Engineer: The target is a HEAT repeat domain-containing protein from Planctopirus, possibly just one domain of it: MTNDNSFDTKEFCLRNISRILLLLVLFTGCVRQEPAPVAGTTELSGRLEAALAMKDGTAKHNTLVKLAENAAQAGDGEVVLNAIAAVDTGTARDNTCAICSLVLAKHGKTSEATAVAKKIENETQRNNTLTQIATGGTN

The starting design is a 72-residue minibinder: SLEGYTLLINFFYDDGSVLYIYEKDGKVYAMLFDADGNLIAVEVYPDAEEFTYEDIMEANRRGEAELERRAQ

Backbone model:
Amino acid sequence: MTNDNSFDTKEFCLRNISRILLLLVLFTGCVRQEPAPVAGTTELSGRLEAALAMKDGTAKHNTLVKLAENAAQAGDGEVVLNAIAAVDTGTARDNTCAICSLVLAKHGKTSEATAVAKKIENETQRNNTLTQIATGGTN
Amino acid sequence: SLEGYTLLINFFYDDGSVLYIYEKDGKVYAMLFDADGNLIAVEVYPDAEEFTYEDIMEANRRGEAELERRAQ
């Protein structure tokens, strides 16, 4: 008799480990072999203009969040701040601020990273994010 | 860090759930807790040196997807 068919703690752990392995395979197999387009300042500013012109709703929100993430990866704190300013306040905006600020800090854009982190409304998340910036993102 | 765990980032969600991403012993642990504090999902990245900010963004999106799945 085995207990491995149970949906309790044991099955969740095995399922989650499988998801992590699948995620790693998809991530390495789908993206890392192809050169990613490098977004320039003019391209990002144009994409921001297009996103701001979208009809209010979920699609505009998702587009602005993705644009902020892309801009952070390009080290463009100005587009990050402008995109975030157009996102309605809430947990998704705070999460976007948290990741964008840490990515900007990795690019050496510490002042811009701090400005983004200060936009986080949740006090605990804001303090955690500012701590990561202040400590350089490690112990 | 306590017991070698280092908090890398956390994400909060509208339903009160929280995703914590920790590093320990060269691995990364993305741990999703519901609003009652119950651990509902764990993702383990076996090599922290290969863990990127793109992985953090994806872990956040997978956390949102898991919460949406559980709400349906």

Where do they meet?

Analyst: Mostly along the binder's first strand, which lies against target helices. Its backbone hydrogen-bonds to the target's N95, Q125 and Q132, while binder I9 rests against a hydrophobic patch formed by target A98, I99 and L102. The binder's helix adds Y53, I56 and M57 around that patch. All structures and binding effects here are computed in silico, not measured. Each design is compared with the best so far, called the reference.

Engineer: If L7F and I56A are made together, is the result a stronger or weaker binder?

Analyst: Much stronger, by prediction. On the first strand, L7 touches target N128; F7 keeps that contact, reaches Q132 and forms a backbone hydrogen bond to it. In the helix, A56 only grazes target I99, but the pose shifts and binder Y53 moves against I99. The broad ring may seat the strand better, or the smaller alanine may let the helix settle. Both swaps enter the reference.

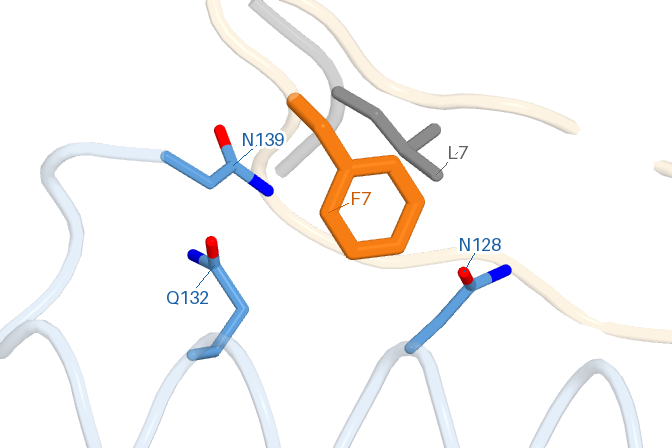
L7F near target N128, Q132 and N139, with the old side chain gray, the new one orange and target residues blue. Each close-up shows one of several predicted models, with close polar atoms joined by dashes; only those that persist from model to model count as bonds in the text.

Engineer: Could I9Y with D14S weaken the interaction?

Analyst: Yes, the predicted loss is large, and no reliable pose emerges. In the reference, I9 fits against target A98, I99 and L102, and D14, in the loop after the strand, hydrogen-bonds to target T91. Tyrosine may be too bulky and polar for the patch, and serine too short for the bond. Either could be responsible.

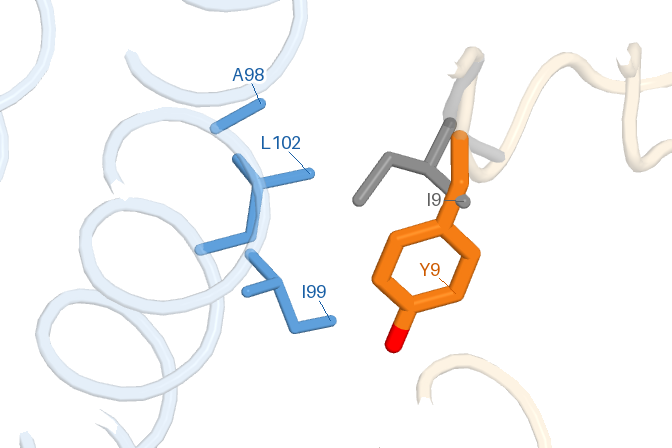
I9Y laid onto the earlier pose, beside target A98, I99 and L102.

Engineer: Compared with the reference, does the design with L8H and F11K bind better?

Analyst: No, predicted binding declines sharply, again without a dependable pose. Both positions are on the first strand, where L8 has offered a backbone hydrogen bond to target Q132 and F11 has lain against target N95 and I99. Replacing a ring with a charge near that hydrophobic patch is plausibly costly, though the histidine may also contribute.

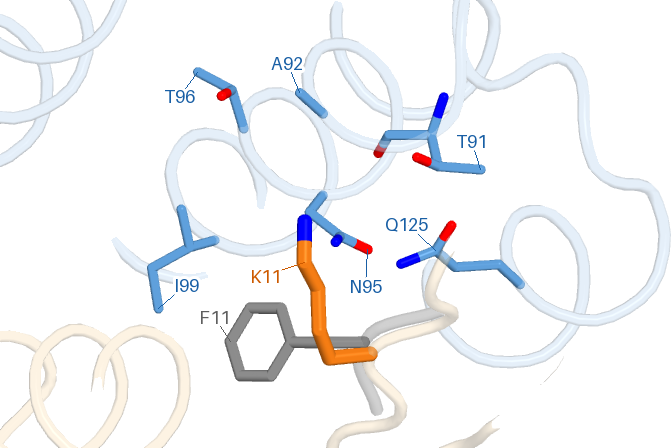
F11K laid onto the earlier pose, near target N95, I99 and Q125.

Engineer: What do Y13F and D14Y do to binding?

Analyst: They weaken it greatly in the prediction. At the strand's end, Y13 brushes target T91 and N95, while F13 brushes only T91. Y14 loses the aspartate's hydrogen bond to T91, my main suspect, although the swaps aren't separated. The shifted pose also takes binder R61 away from the like charge of target K66, which does not rescue it.

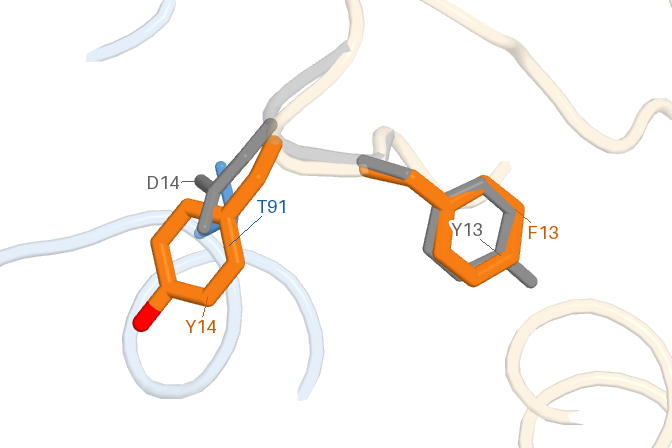
D14Y and Y13F near target T91, with the old binder laid onto the new pose.

Engineer: What's the binding verdict on F7H?

Analyst: Unfavorable: much weaker predicted binding. F7 leans on target N128 and Q132 and holds the backbone bond to Q132. H7 loses that grip as the pose shifts, only skimming Q132 and N139. This swap comes alone, so position 7 matters in its own right. A smaller, more polar ring apparently cannot hold the strand as phenylalanine does.

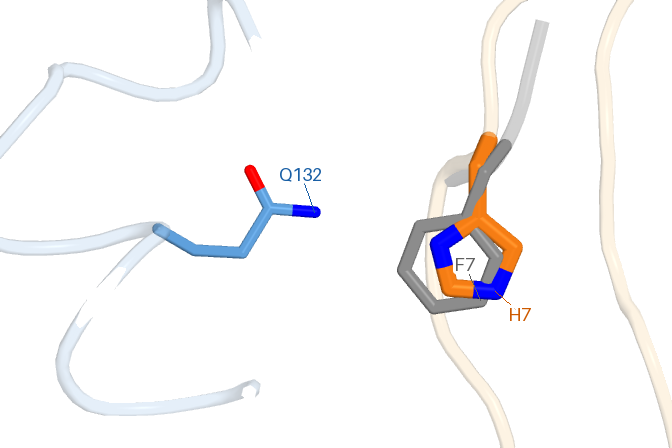
F7H near target Q132, with the old binder laid onto the new pose.

Engineer: Would Y13F with A56D give a stronger or weaker binder?

Analyst: Far weaker, as modelled, with no trustworthy pose. Y13 has only light contact with target T91 and N95, and A56 with target I99. Aspartate would put a charge beside that hydrophobic side chain, where it could be hard to hydrate. But Y13F has now featured in both this loss and an earlier one, so the missing hydroxyl may matter too.

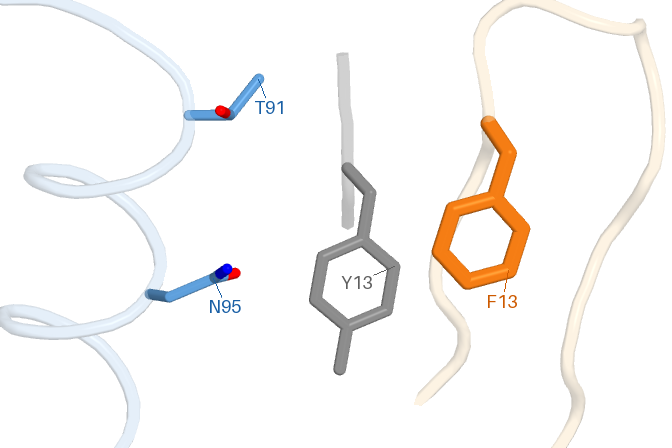
Y13F laid onto the earlier pose, near target T91 and N95.

Engineer: Could N10D weaken the interaction?

Analyst: Unlikely; it is predicted to strengthen it greatly. In mid-strand, D10 keeps the backbone hydrogen bond that N10 makes to target Q125 and adds a hydrogen bond to target N128. Aspartate is about the size of asparagine, but its carboxylate is a stronger acceptor, which probably suits N128's amide. The pose also shifts, moving binder R61 away from target K66. N10D joins the reference.

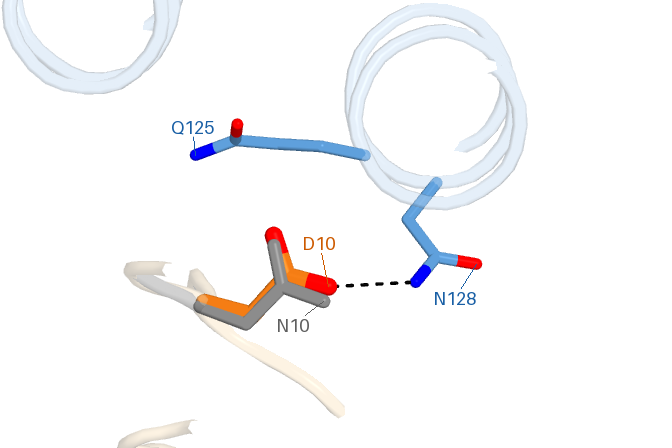
N10D near target Q125 and N128, with the old binder laid onto the new pose.

Engineer: Against that reference, do F11Y and G63V improve binding?

Analyst: Yes, predicted binding improves, though less dramatically. Y11 rests against target N95 just as F11 does, and helix position 63 has no lasting target contact as glycine or valine. The pose shifts, but these contacts don't explain the gain, and neither swap can claim it alone. Both are carried forward.

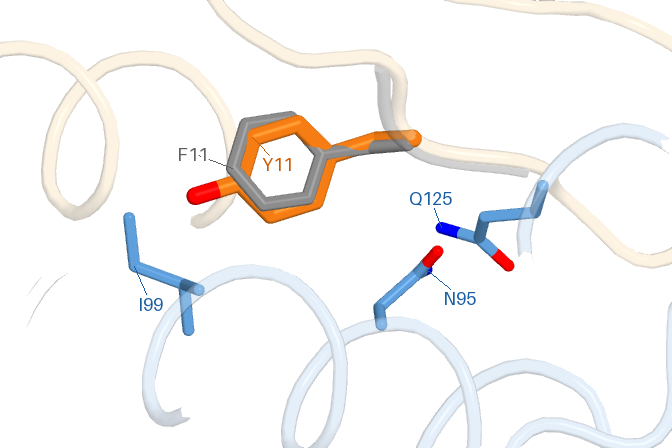
F11Y near target N95, I99 and Q125, with the old binder laid onto the new pose.

Engineer: What does D15N do to binding?

Analyst: Nothing notable; predicted binding holds steady. Neither side chain at this loop position keeps in touch with the target, so the charge seems dispensable despite a shift in pose. The reference keeps D15.

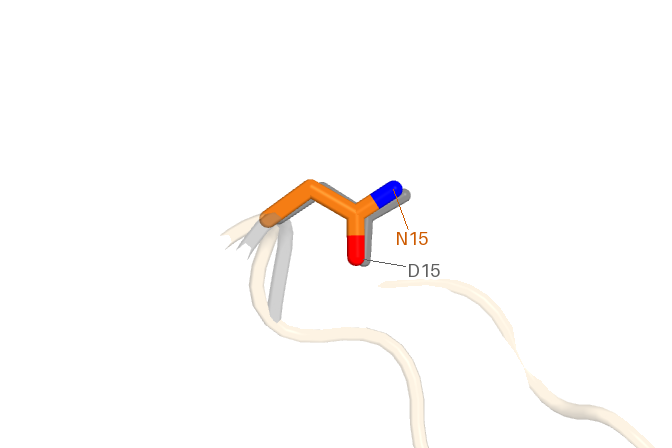
D15N with the old binder laid onto the new pose, and no target residue close enough to draw.

Engineer: What's the verdict on D55Q?

Analyst: Indifferent: no real change is predicted. The pose moves, but this helix position has no stable target partner before or after, so a longer, neutral side chain presumably has little to gain or lose. D55 stays.

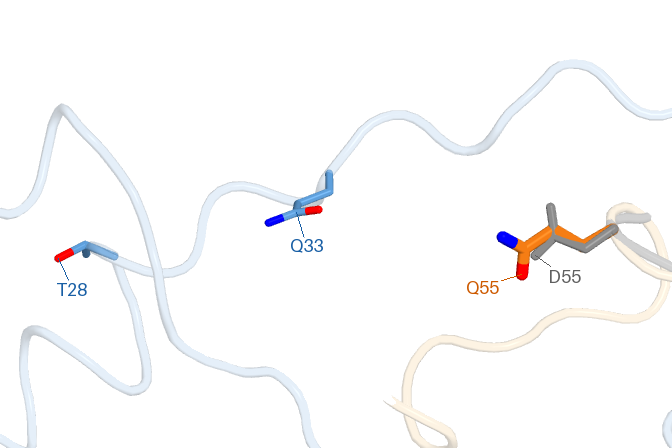
D55Q with target T28 and Q33.

Engineer: If D10F is made, is the binder stronger or weaker?

Analyst: Much weaker, the prediction says. F10 keeps the backbone bond to target Q125 and lies against N128, but its ring cannot replace the aspartate's hydrogen bond there. The strand shifts too: binder F7 loses N128 and its backbone bond to Q132, which binder L8 takes up, and binder I9 leaves target A98. Bulk here seems to unseat the neighbors.

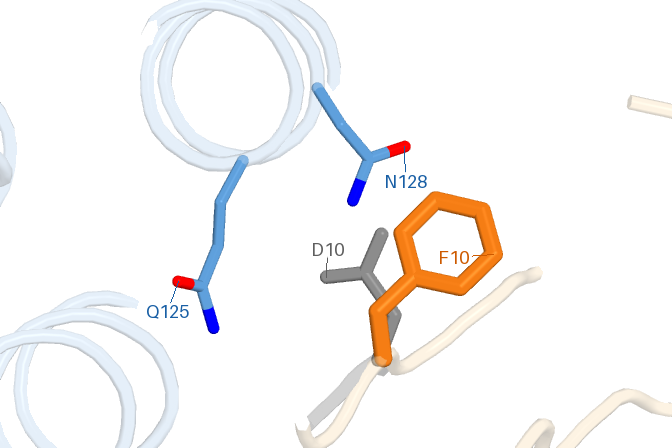
D10F beside target Q125 and N128.

Engineer: Could D10L with R70W weaken the interaction?

Analyst: Yes, it is expected to weaken it severely. L10 also retains the backbone bond to target Q125 but trades the N128 hydrogen bond for simple contact. Near the helix's end, R70 grazes target C13, whereas W70 meets target N16 and R19. Binder F12 gains target N122, yet binder F7 loses N128 and I9 loses A98 and L102. The new contacts apparently cannot offset a loosened strand.

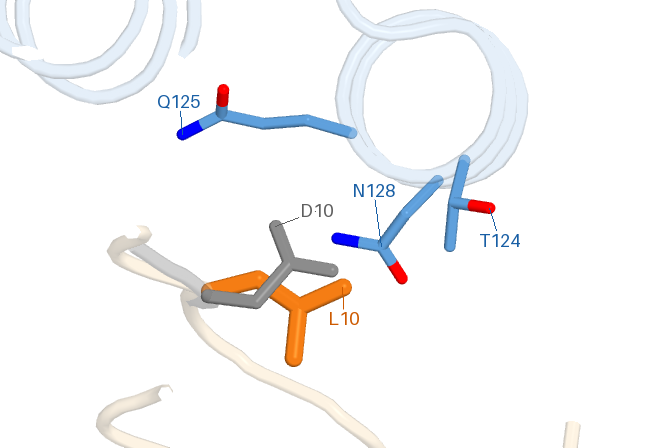
D10L, from the design with R70W, near target T124, Q125 and N128.

Engineer: Does D10L paired with R70D bind better than the reference?

Analyst: No, predicted binding falls steeply, and the binder takes a different pose. L10 again holds the backbone bond to target Q125 and touches N128 without hydrogen-bonding to it, while D70 has no lasting contact. Similar losses with such different residues at 70, together with D10F, point to removal of D10 as the likely cause.

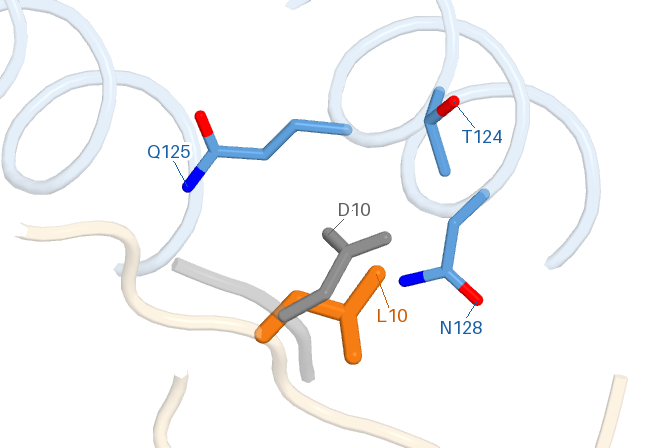
D10L, from the design with R70D, near target T124, Q125 and N128.

Engineer: What does E54H do to binding?

Analyst: Little; modelled binding stays level. On the helix, E54 lies against target Q73 and hydrogen-bonds to it, while H54 hardly reaches it in the shifted pose. Not every hydrogen bond is valuable, and this one may be exposed enough for water to substitute. The reference keeps E54.

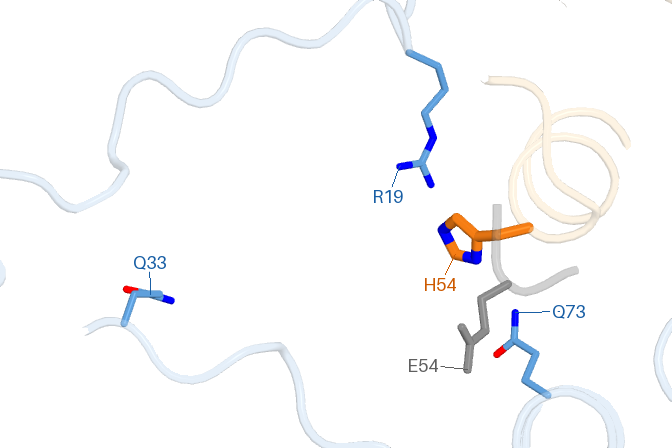
E54H with target R19, Q33 and Q73.

Engineer: What's the verdict on E50L?

Analyst: Neutral: no real change in predicted binding. The pose shifts, but neither residue in this loop before the helix engages the target consistently. A hydrophobic side chain probably earns nothing without a surface to cover, and E50 stays.

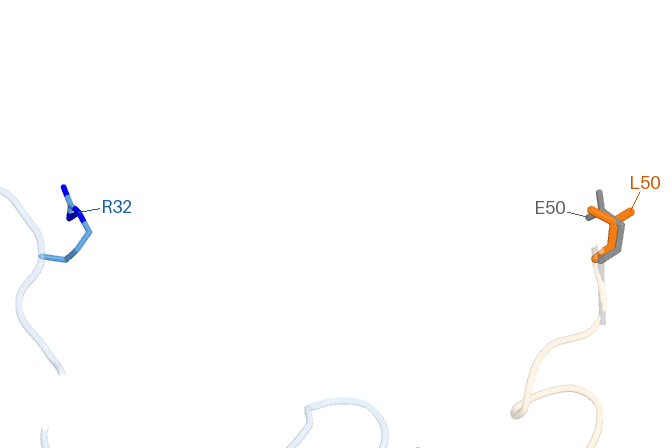
E50L with target R32.

Engineer: Would Y53W and E66F make a stronger or weaker binder?

Analyst: Neither; the prediction is comparable to before. Y53 covers target I99, L102, V103 and K106, and W53 keeps all but K106, so the patch seems to accept either large ring. Helix position 66 stays clear of the target. In the shifted pose, binder L8 gains a backbone bond to target Q132, and binder A41 and V63 meet the target's own F7, without net benefit. Neither swap is kept.

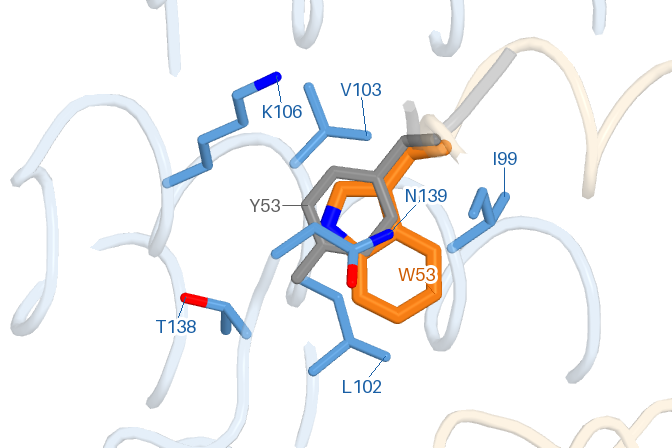
Y53W near target I99, L102, V103 and K106.

Engineer: Could I40T with L67I weaken the interaction?

Analyst: Unlikely; it should stay similar by prediction. Position 40, on the fourth strand, and position 67, on the helix, have no persistent target contact in either form, which probably explains the tolerance even as the pose moves. The reference stands.

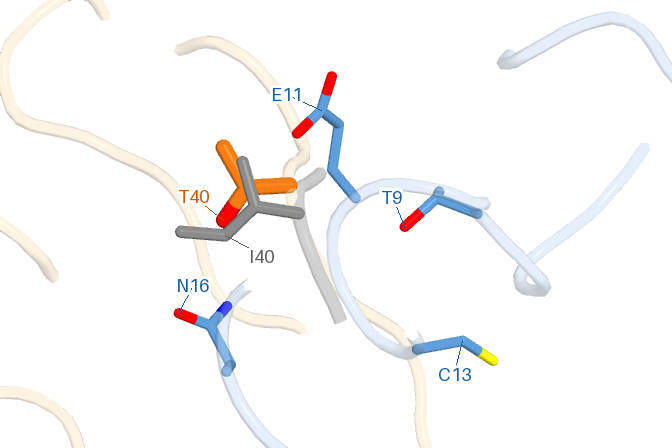
I40T with target T9, E11, C13 and N16.

Engineer: Compared with the reference, do D55N and R61E improve binding?

Analyst: No, predicted binding is on a par. Position 55 again makes no regular contact. In the current reference, R61 on the helix forms a salt bridge with target E69 but also sits near the positive target K66. E61 gives up the bridge and has its own like-charge neighbor in E69. With both charges nearby, either sign may be a compromise. Binder M31 and L39 also reach the target's F7 as the pose shifts, which may compensate. Neither swap is adopted.

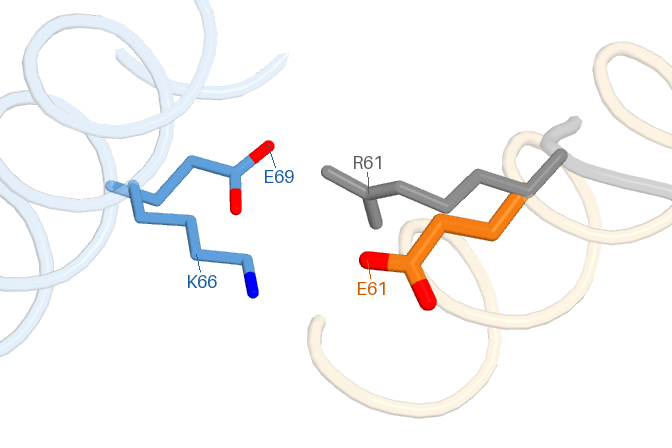
R61E near target K66 and E69.

Engineer: What do F12L and Y53S do to binding?

Analyst: They weaken it in the prediction, clearly but not drastically, and the pose is different. On the first strand, L12 preserves F12's backbone bond to target N95 and its contact with Q125, but exchanges T124 for N122. S53 only skims target Q73, I99 and V103, leaving much of the patch that tyrosine covers. That lost coverage is a plausible cause, though F12L may share it.

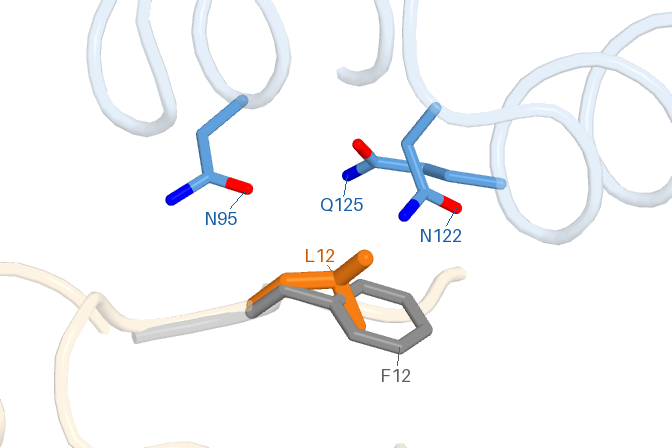
F12L near target N95, N122 and Q125, with the old binder laid onto the new pose.

Engineer: Which design comes out best overall?

Analyst: The one carrying L7F, N10D, F11Y, I56A and G63V. It has a confidently modelled interface and is predicted to bind far better than the start. Its sequence is: SLEGYTFLIDYFYDDGSVLYIYEKDGKVYAMLFDADGNLIAVEVYPDAEEFTYEDAMEANRRVEAELERRAQ

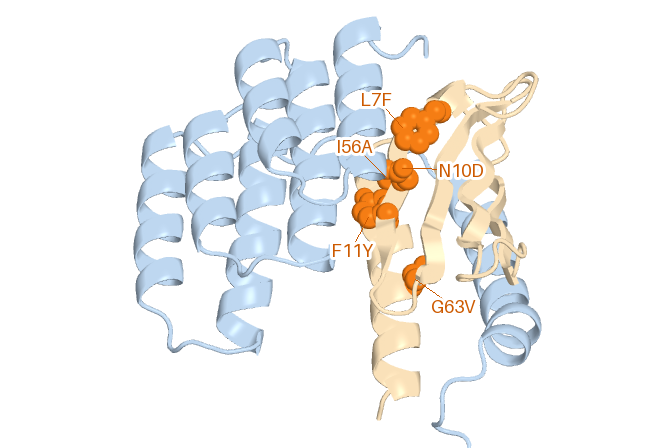
The final complex, with the target pale blue, the binder pale orange and side chains that differ from the start as orange spheres.

Engineer: What does this target want from a binder?

Analyst: The predictions favor a well-seated first strand, with backbone hydrogen bonds from binder positions 7, 10 and 12 to target Q132, Q125 and N95. The clearest side-chain preferences are phenylalanine over histidine at 7, and aspartate at 10 to bond with target N128.

Paired swaps give softer support for isoleucine at 9 and a large aromatic at 53, both covering the patch around target I99 and L102. They also suggest keeping aromatics at 11 and 12, tyrosine at 13, and aspartate at 14 for target T91. Binder M57 touches I99 too, but is untested.

The predictions argue against bulky hydrophobics at 10 and, less certainly, against charges at 11 or 56 and a small residue at 53. The swaps tried at 15, 40, 50, 54, 55, 61, 66 and 67 make little predicted difference, so the priority is to keep the strand seated and the hydrophobic patch covered.